Side-chain edits in a nanobody modelled against a bacterial DUF86 protein

The target was a bacterial DUF86 domain-containing protein: MDRRLQNLENNIAELRELKAGYSFSDIKRDKKKEWALRYGLLESIQIVIDLSCHLAVHQNLGNAETYSECIQLLGKFDIINQELEDRLVGMAGLRNILVHEYVAVDVERLVEFLDHLDDFTAFANAVSEKFSE

The starting nanobody, numbered sequentially along its chain, was: QVQLVESGGGLVQAGGSLRLSCAASGYISGFLLMGWYRQAPGKERELVAGILVRIGITYYADSVKGRFTISRDNAKNTVYLQMNSLKPEDTAVYYCAASNDDLENADYWGQGTQVTVSS

Here is the predicted structure of the unmutated complex.
């Protein structure tokens, strides 16, 4: 298994444990849990971007000038379906704002985003077939 | 051609509220990011709030967190900024911006709307 895919699966497992173990109020009042949520999401999104751009180049899918374009190429060639592409492209935007230290992402929206962790699993499944070939 | 038109600015007493609107000529879900910037006289333009239009996640500058709320209405093709507990330091021209990737270099800007908060 590609090491980036393994890291993604491990990160998602940790985020699922965070979701299962704590309420929104628990996360909101505990800075360490908020840090774990932010970093876990940031790293997971970065892995999606890295794998997407890697596949776009390695399979000659086209030129991508932005991170979101890497993901769009995977959708264009049906490596991921259009609904998943739309959400993953939105995640590239989230990665950009999470690295800015002077902005505050709404913690409620990040906690709600834990309801969408299956998107990362669907991505990992879709691209793992490409690494098996 | 996409155009962004702001409205809702004006003069308000400290502690008061205003709601800004940004109407877009195209569908707002066609962007990755939309947001509000402000610029006070003699200062650099600064981010106020943003929304990831595809996934609905909002973010705020520390100076406005808890007082301002960004939202969107897809049916009206409009983004809103609800500004509560206004302070004199919130006085600025407020600009709507939209980007396909990076808000710091937004592809589209509105004309700006003046917000003045008197003490």
């Amino acid at each position: 298994m590609d090491r980036r895919l393994q890291n993604l699966e491990n990160n998602i497992a940790e985020l699922r444990e965070l979701k299962a173990g704590y309420s929104f109020s628990d996360i909101k009042r505990d800075k360490k849990k908020e840090w774990a949520l932010r970093y876990g999401l940031l790293e997971s999104i970065q892995i999606v971007i890295d794998l997407s751009c890697h596949l776009a180049v390695h399979q000659n899918l086209g030129n991508a000038e932005t991170y979101s374009e890497c993901i769009q190429l995977l959708g264009k060639f049906d490596i991921i379906n259009q609904e998943l592409e739309d959400r993953l492209v939105g995640m590239a935007g989230l990665r950009n704002i999470l690295v800015h230290e002077y902005v505050a992402v709404d913690v409620e929206r990040l906690v709600e985003f834990l309801d969408h962790l299956d998107d990362f699993t669907a991505f990992a499944n879709a691209v793992s077939e490409k690494f098996s070939e | 051609q996409v155009q962004l038109v702001e409205s809702g600015g004006g003069l308000v007493q400290a502690g008061g509220s205003l709601r800004l609107s940004c109407a877009a000529s195209g569908y707002i879900s066609g962007f990755l990011l939309m947001g509000w910037y402000r610029q006070a006289p003699g200062k650099e333009r600064e981010l106020v709030a943003g929304i990831l239009v595809r996934i609905g996640i909002t973010y705020y500058a520390d100076s406005v967190k808890g007082r301002f709320t960004i939202s969107r209405d897809n049916a009206k093709n409009t983004v809103y900024l609800q500004m509560n507990s206004l302070k004199p330091e919130d006085t600025a021209v407020y600009y709507c911006a939209a980007s396909n990737d990076d808000l710091e270099n937004a592809d589209y800007w509105g004309q700006g709307t003046q917000v003045t908060v008197s003490s």

All structures and binding changes reported here were predicted by computer, and none was measured.

The first variant introduced L33I, I57L and T58L into the starting nanobody, which served as the reference. In CDR2, I57 had packed against target L94, R109 and F113, while T58 grazed V105, D106 and R109; L33, in CDR1, only brushed target I97. Computed binding went down. No reliable pose emerged, so the cause was unclear, although these conservative edits suggested that side-chain shape mattered as well as hydrophobicity.

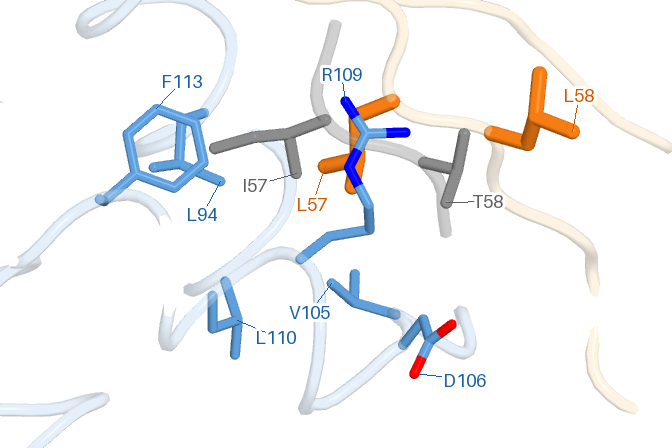
I57L and T58L near target L94, V105, R109 and F113, with old side chains in gray, new ones in orange and target residues in blue. Dashes in these pictures mark polar contacts in a single prediction; the text counts only contacts that most of the models share.

The next variant combined L52R and I57H in CDR2. L52 had rested on target G93, L94 and I97, beside the patch covered by I57. The pair was predicted to weaken binding greatly, and the complex could not be modelled with confidence. Glycine leaves a helix surface open for close packing, and putting charged or polar groups against this largely nonpolar stretch was probably costly.

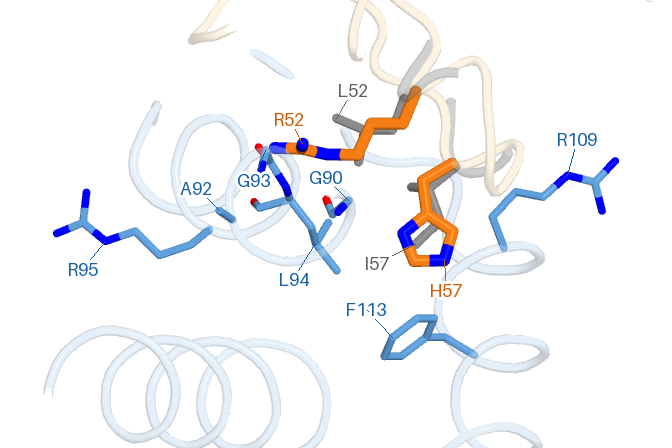
L52R and I57H, laid onto the reference pose, near target G93, L94, R109 and F113.

L52F was then paired with G56S, changing the leucine over target G93, L94 and I97 and a CDR2 glycine with no stable contact. This variant ranked much lower and had no dependable pose. Phenylalanine kept the nonpolar character but may have been too bulky, or the loop may have needed the backbone freedom of glycine.

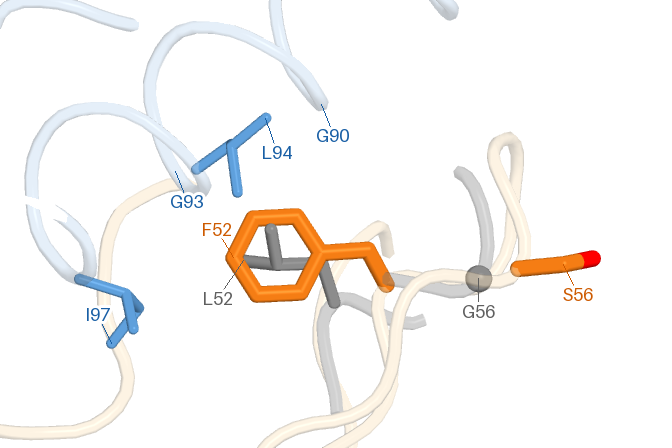
L52F and G56S beside target G90, G93, L94 and I97.

F31I altered a CDR1 residue with no lasting target contact, and the accompanying I55L altered a CDR2 residue lying on target G90. Computed binding was essentially unchanged, and the reference was kept. L55 reached target R87, M91, L94 and F113 as well as G90, and binder D102 gained a hydrogen bond to target H100. However, the backbone hydrogen bond between binder Y60 and target A104 disappeared, which may have offset these gains.

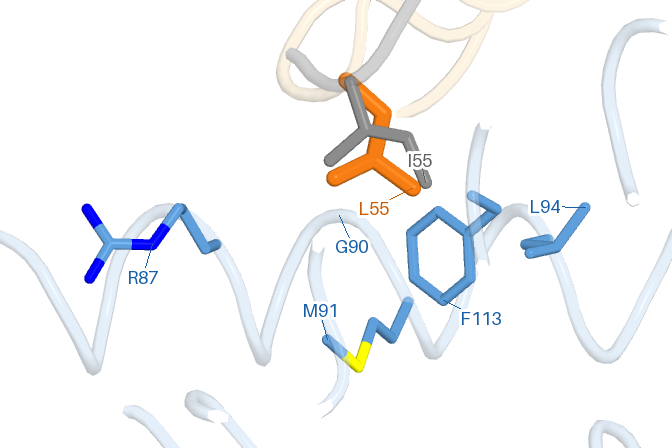
I55L among target R87, G90, M91, L94 and F113.

Another variant joined L52F to I57A, replacing two residues that shared target L94 and separately covered G93 and I97, or R109 and F113. It underperformed badly in silico. Without a credible pose the explanation remained tentative: alanine would remove most of the packing at position 57, and a larger residue at 52 apparently could not make up for it.

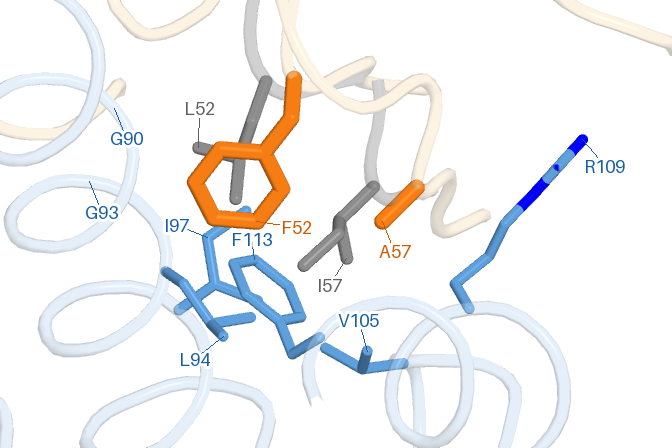
L52F and I57A near target G93, L94, I97, R109 and F113.

The same two residues flanking target L94 were next changed by L52F and I57T. A large drop in affinity was expected for this variant, whose placement was again uncertain. Threonine retains the branching of isoleucine but is smaller and more polar. Still, L52F had now appeared with three different partners and the same result, making it a plausible common cause.

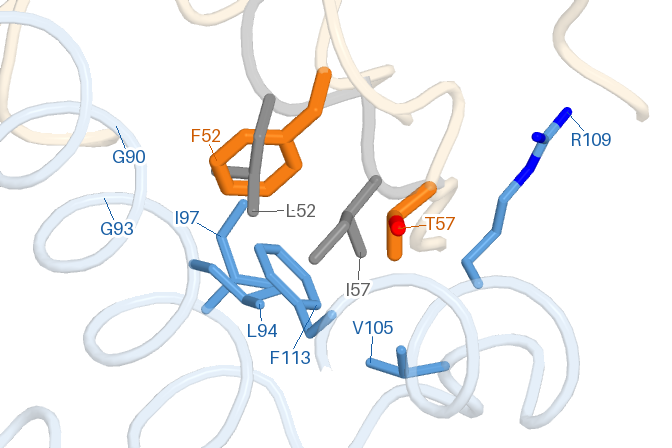
L52F and I57T near target G93, L94, I97, R109 and F113.

G56I and Y59D changed the noncontacting CDR2 glycine and a tyrosine that lay across target I97, V103 and V105. Computed binding fell steeply, and no convincing complex formed. Aspartate would replace a broad ring with a short, charged group beside three hydrophobic side chains, a likely penalty, though isoleucine at 56 could also have strained the loop.

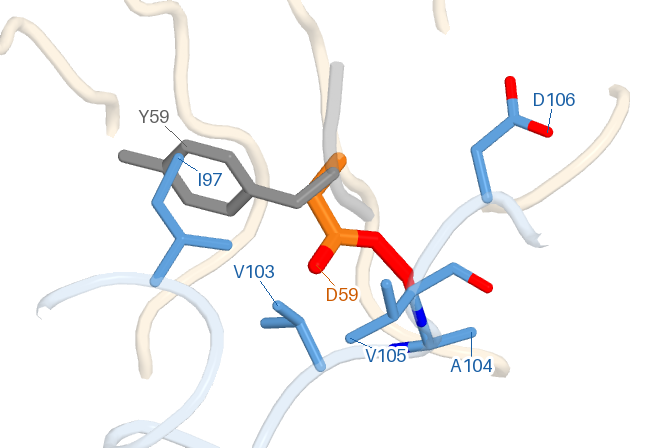
Y59D beside target I97, V103 and V105.

T58P was combined with L103I in CDR3. T58 had only skimmed target V105, D106 and R109, and L103 had made no consistent contact. These edits were predicted to strengthen binding greatly, and the variant became the reference. P58 packed on target R109, and I103 on target I97 and H100. Binder I55 also reached target L94 and binder I57 reached target V105, although R54 lost its packing on target G90 and D101 its hydrogen bond to target N96. Proline may have steadied CDR2 while isoleucine extended the nonpolar contact, but their contributions could not be separated.

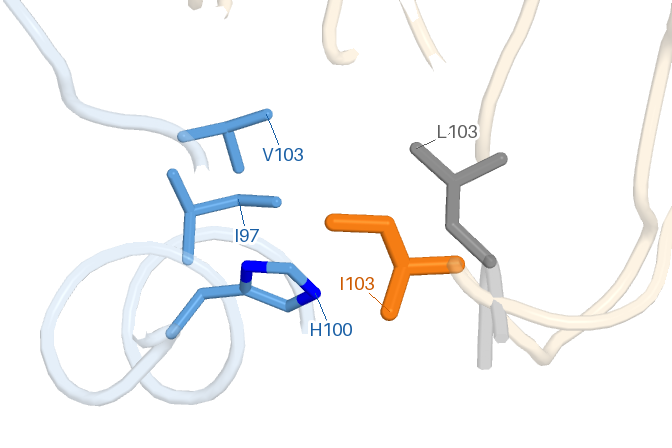
L103I beside target I97, H100 and V103.

On this background, L33N was introduced with the CDR3 edits N100R and D101Q. Of the old residues only D101 had a steady contact, with target T66. The variant ranked higher and was adopted as the reference. N33 and R100 made no persistent contacts, and Q101 merely brushed target T66 and E69, so the contacts did not explain the gain. Removing a negative charge near target E69 was one possible contribution.

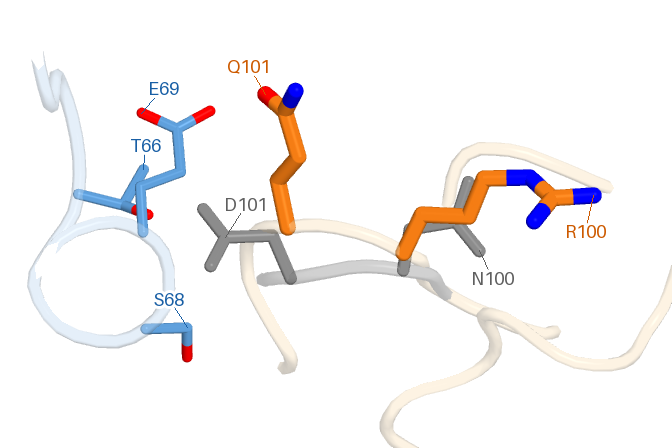
D101Q and N100R near target T66, S68 and E69.

I57V and P58I then changed adjacent CDR2 residues, the first packed on target L94, V105 and F113 and the second on R109. Computed binding went down sharply. V57 held only target V105, and I58 made just glancing contact with V105 and R109; new packing of binder L32 on target G93 did not compensate. Valine seemed too short to span the patch, and losing proline may have loosened the loop.

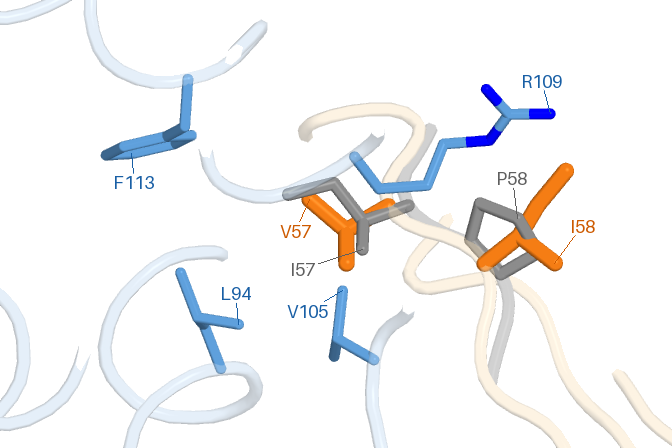
I57V and P58I near target L94, V105, R109 and F113.

The following variant carried R54S and I57L. In CDR2, R54 had formed a salt bridge with target D86 and lain along V89 and G90, while I57 covered L94, V105 and F113. The combination was expected to reduce affinity substantially. S54 hydrogen-bonded to the backbone of target D86 and G90 but could not replace the charge pair. L57 traded target F113 for R109, and binder I55 lost target L94. Both changes plausibly outweighed the added packing by binder L32 and I103.

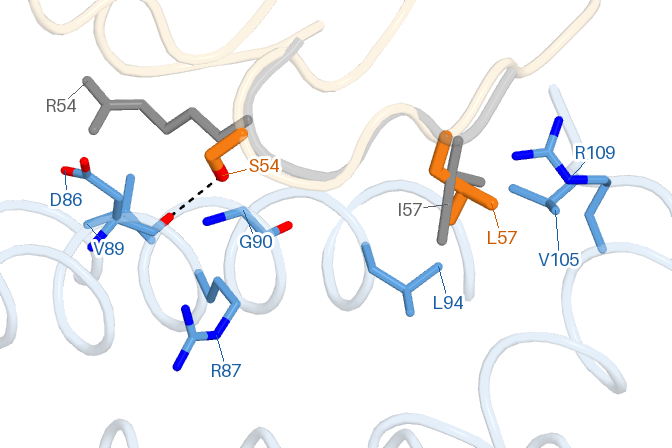
R54S and I57L near target D86, V89, G90, L94, V105 and R109.

L52Y, I55L and P58T were applied together. L52 had covered target G93, L94 and I97, I55 had touched R87, G90 and L94, and P58 had leaned on R109. The variant ranked far below the reference. Its pose shifted: Y52 hydrogen-bonded to target N96, L55 reached F113, and T58 had no steady contact. Despite several new interactions, binder L47, R54 and I57 lost their packing on target V103, D86 and L94, respectively. As with phenylalanine, a ring at 52 may not have fitted the original seat.

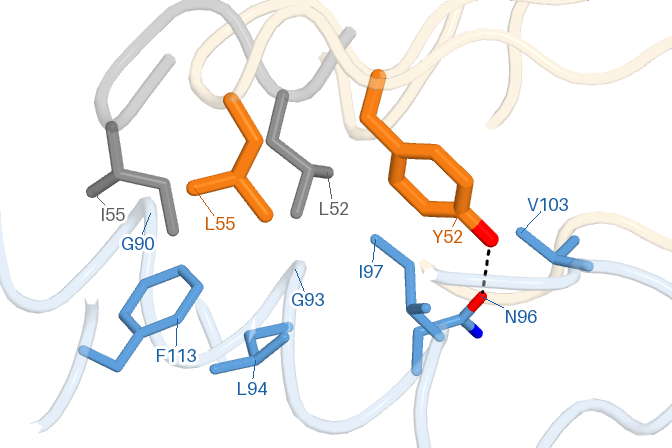
I55L and L52Y near target G90, G93, L94, N96, I97 and F113.

L32F, Y59S and E104A edited all three CDRs. L32 had packed on target V89, Y59 on I97, V103 and V105, and E104 had hydrogen-bonded to and lain against H100. Binding was predicted to be much weaker, with no trustworthy pose. Serine and alanine would each strip away an existing interaction, and phenylalanine might crowd the helix, so no single edit could be blamed.

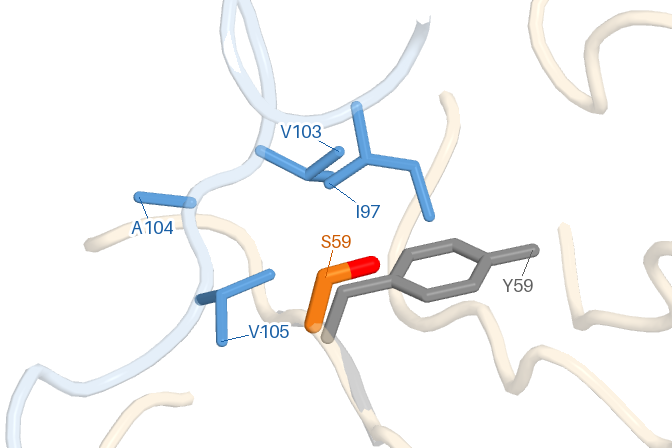
Y59S beside target I97, V103 and V105.

L32I and I55L exchanged isomers at residues contacting target V89, and target R87, G90 and L94, respectively. In silico, this variant underperformed by a wide margin. I32 scarcely reached target V89, L55 exchanged R87 for F113, and binder Q101 gained a hydrogen bond to target T66. Because I55L had been tolerated in an earlier pairing, branching near the backbone at 32 was the more likely problem, although the reference had since changed.

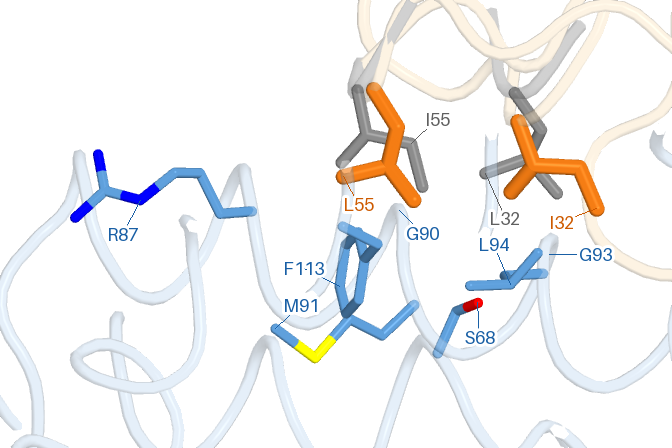
I55L and L32I near target R87, G90, G93, L94 and F113.

G56F and I103N replaced a glycine without stable contacts and an isoleucine then packed on target N96 and I97. The variant ranked about level with the reference, which was retained. F56 found no steady partner and N103 only grazed target N96, but binder D102 packed on target Y67 and hydrogen-bonded to the backbone of Y67 and S68. These contacts may have balanced the lost packing. Glycine at 56 did not appear indispensable.

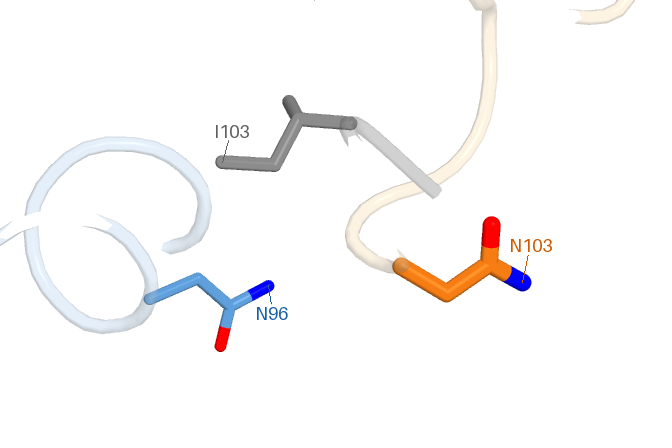
I103N beside target N96, with the old binder laid onto the new pose.

I103N was also combined with Y59T, removing the isoleucine on target N96 and I97 and the tyrosine on I97, V103 and V105. Computed binding dropped heavily, and no pose was well defined. Since I103N had been tolerated alongside G56F, the loss of the aromatic ring was the likelier cause, perhaps compounded because both old residues touched target I97.

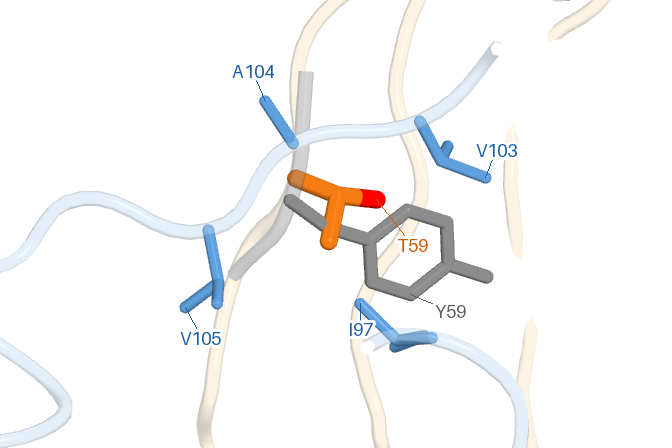
Y59T beside target I97, V103 and V105.

In CDR1, S29G changed a residue with no lasting contact and L32Q changed the leucine on target V89. The pair was expected to enhance affinity, and this variant became the reference. Q32 hydrogen-bonded to the backbone of target V89 and packed on G93, while G29 made no steady contact. Binder R54 and I55 lost packing on target D86 and R87, respectively. A flexible amide plausibly suited the accessible helix backbone, though glycine may also have helped CDR1 adjust.

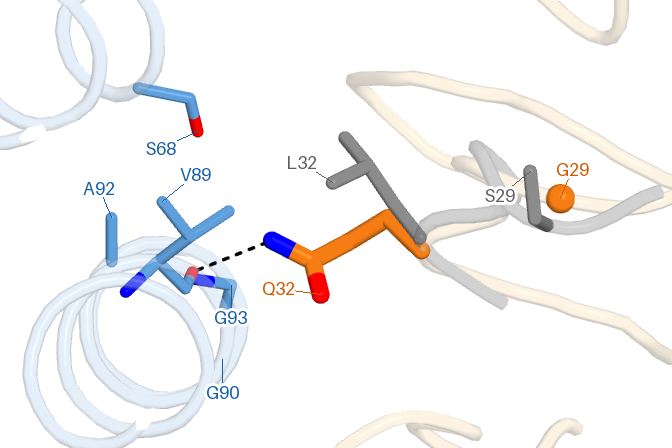
L32Q and S29G near target V89, G90, A92 and G93.

L52F and Y59D together replaced the leucine on target G93, L94 and I97 and the tyrosine on I97, V103 and V105. The variant ranked far lower and could not be placed reliably. This agreed with every earlier appearance of either edit, and probably reflected crowding at one position and lost nonpolar contact at the other.

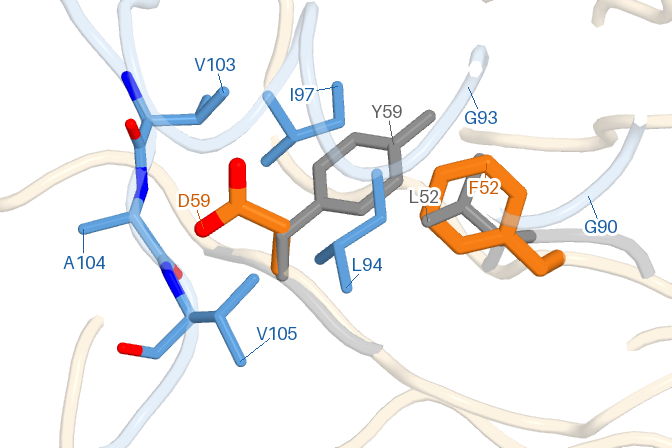
L52F and Y59D, laid onto the reference pose, near target G93, L94, I97, V103 and V105.

The best design overall carried S29G, L32Q, L33N, T58P, N100R, D101Q and L103I. It ranked far higher than the starting nanobody and had a confidently predicted interface.

Its sequence was: QVQLVESGGGLVQAGGSLRLSCAASGYIGGFQNMGWYRQAPGKERELVAGILVRIGIPYYADSVKGRFTISRDNAKNTVYLQMNSLKPEDTAVYYCAASRQDIENADYWGQGTQVTVSS

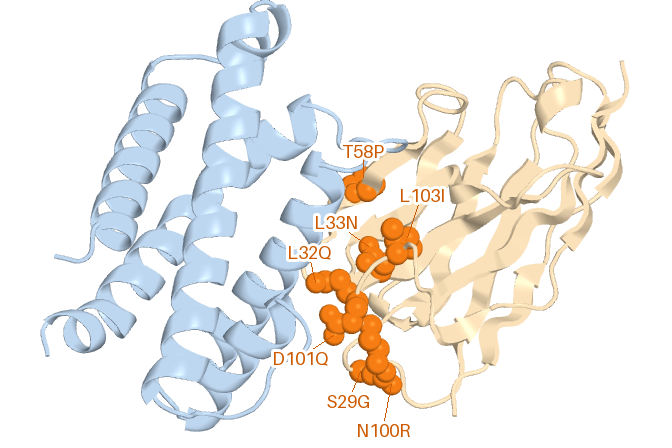
The final complex, with the target in pale blue, the binder in pale orange and side chains differing from the start as orange spheres.

Taken together, the predictions favored a closely fitted, nonpolar CDR2 surface over the target helix bearing G90, G93, L94 and I97 and over neighbouring V103, V105 and F113. Binder L52, I57 and Y59 carried this core, supported by I55 and by P58 against target R109. Position 52 appeared to need a medium-sized aliphatic side chain, 57 the reach and shape of isoleucine, and 59 a broad aromatic ring. In the framework, L47 packed on target V103 and the Y60 backbone paired with that of target A104.

Around this core the predictions favored polar partners: binder R54 and K65 formed salt bridges with target D86 and D106, while binder Q32, D102 and E104 hydrogen-bonded to the target V89 backbone, N96 and H100, respectively. Positions 31, 56 and 103 seemed more permissive. Aromatic or charged residues at 52, small or charged ones at 59, replacements for I57 or P58, and loss of the charge at 54 all occurred only in lower-ranking variants. They were therefore the changes to avoid, with the caution that every edit was assessed in combination with others.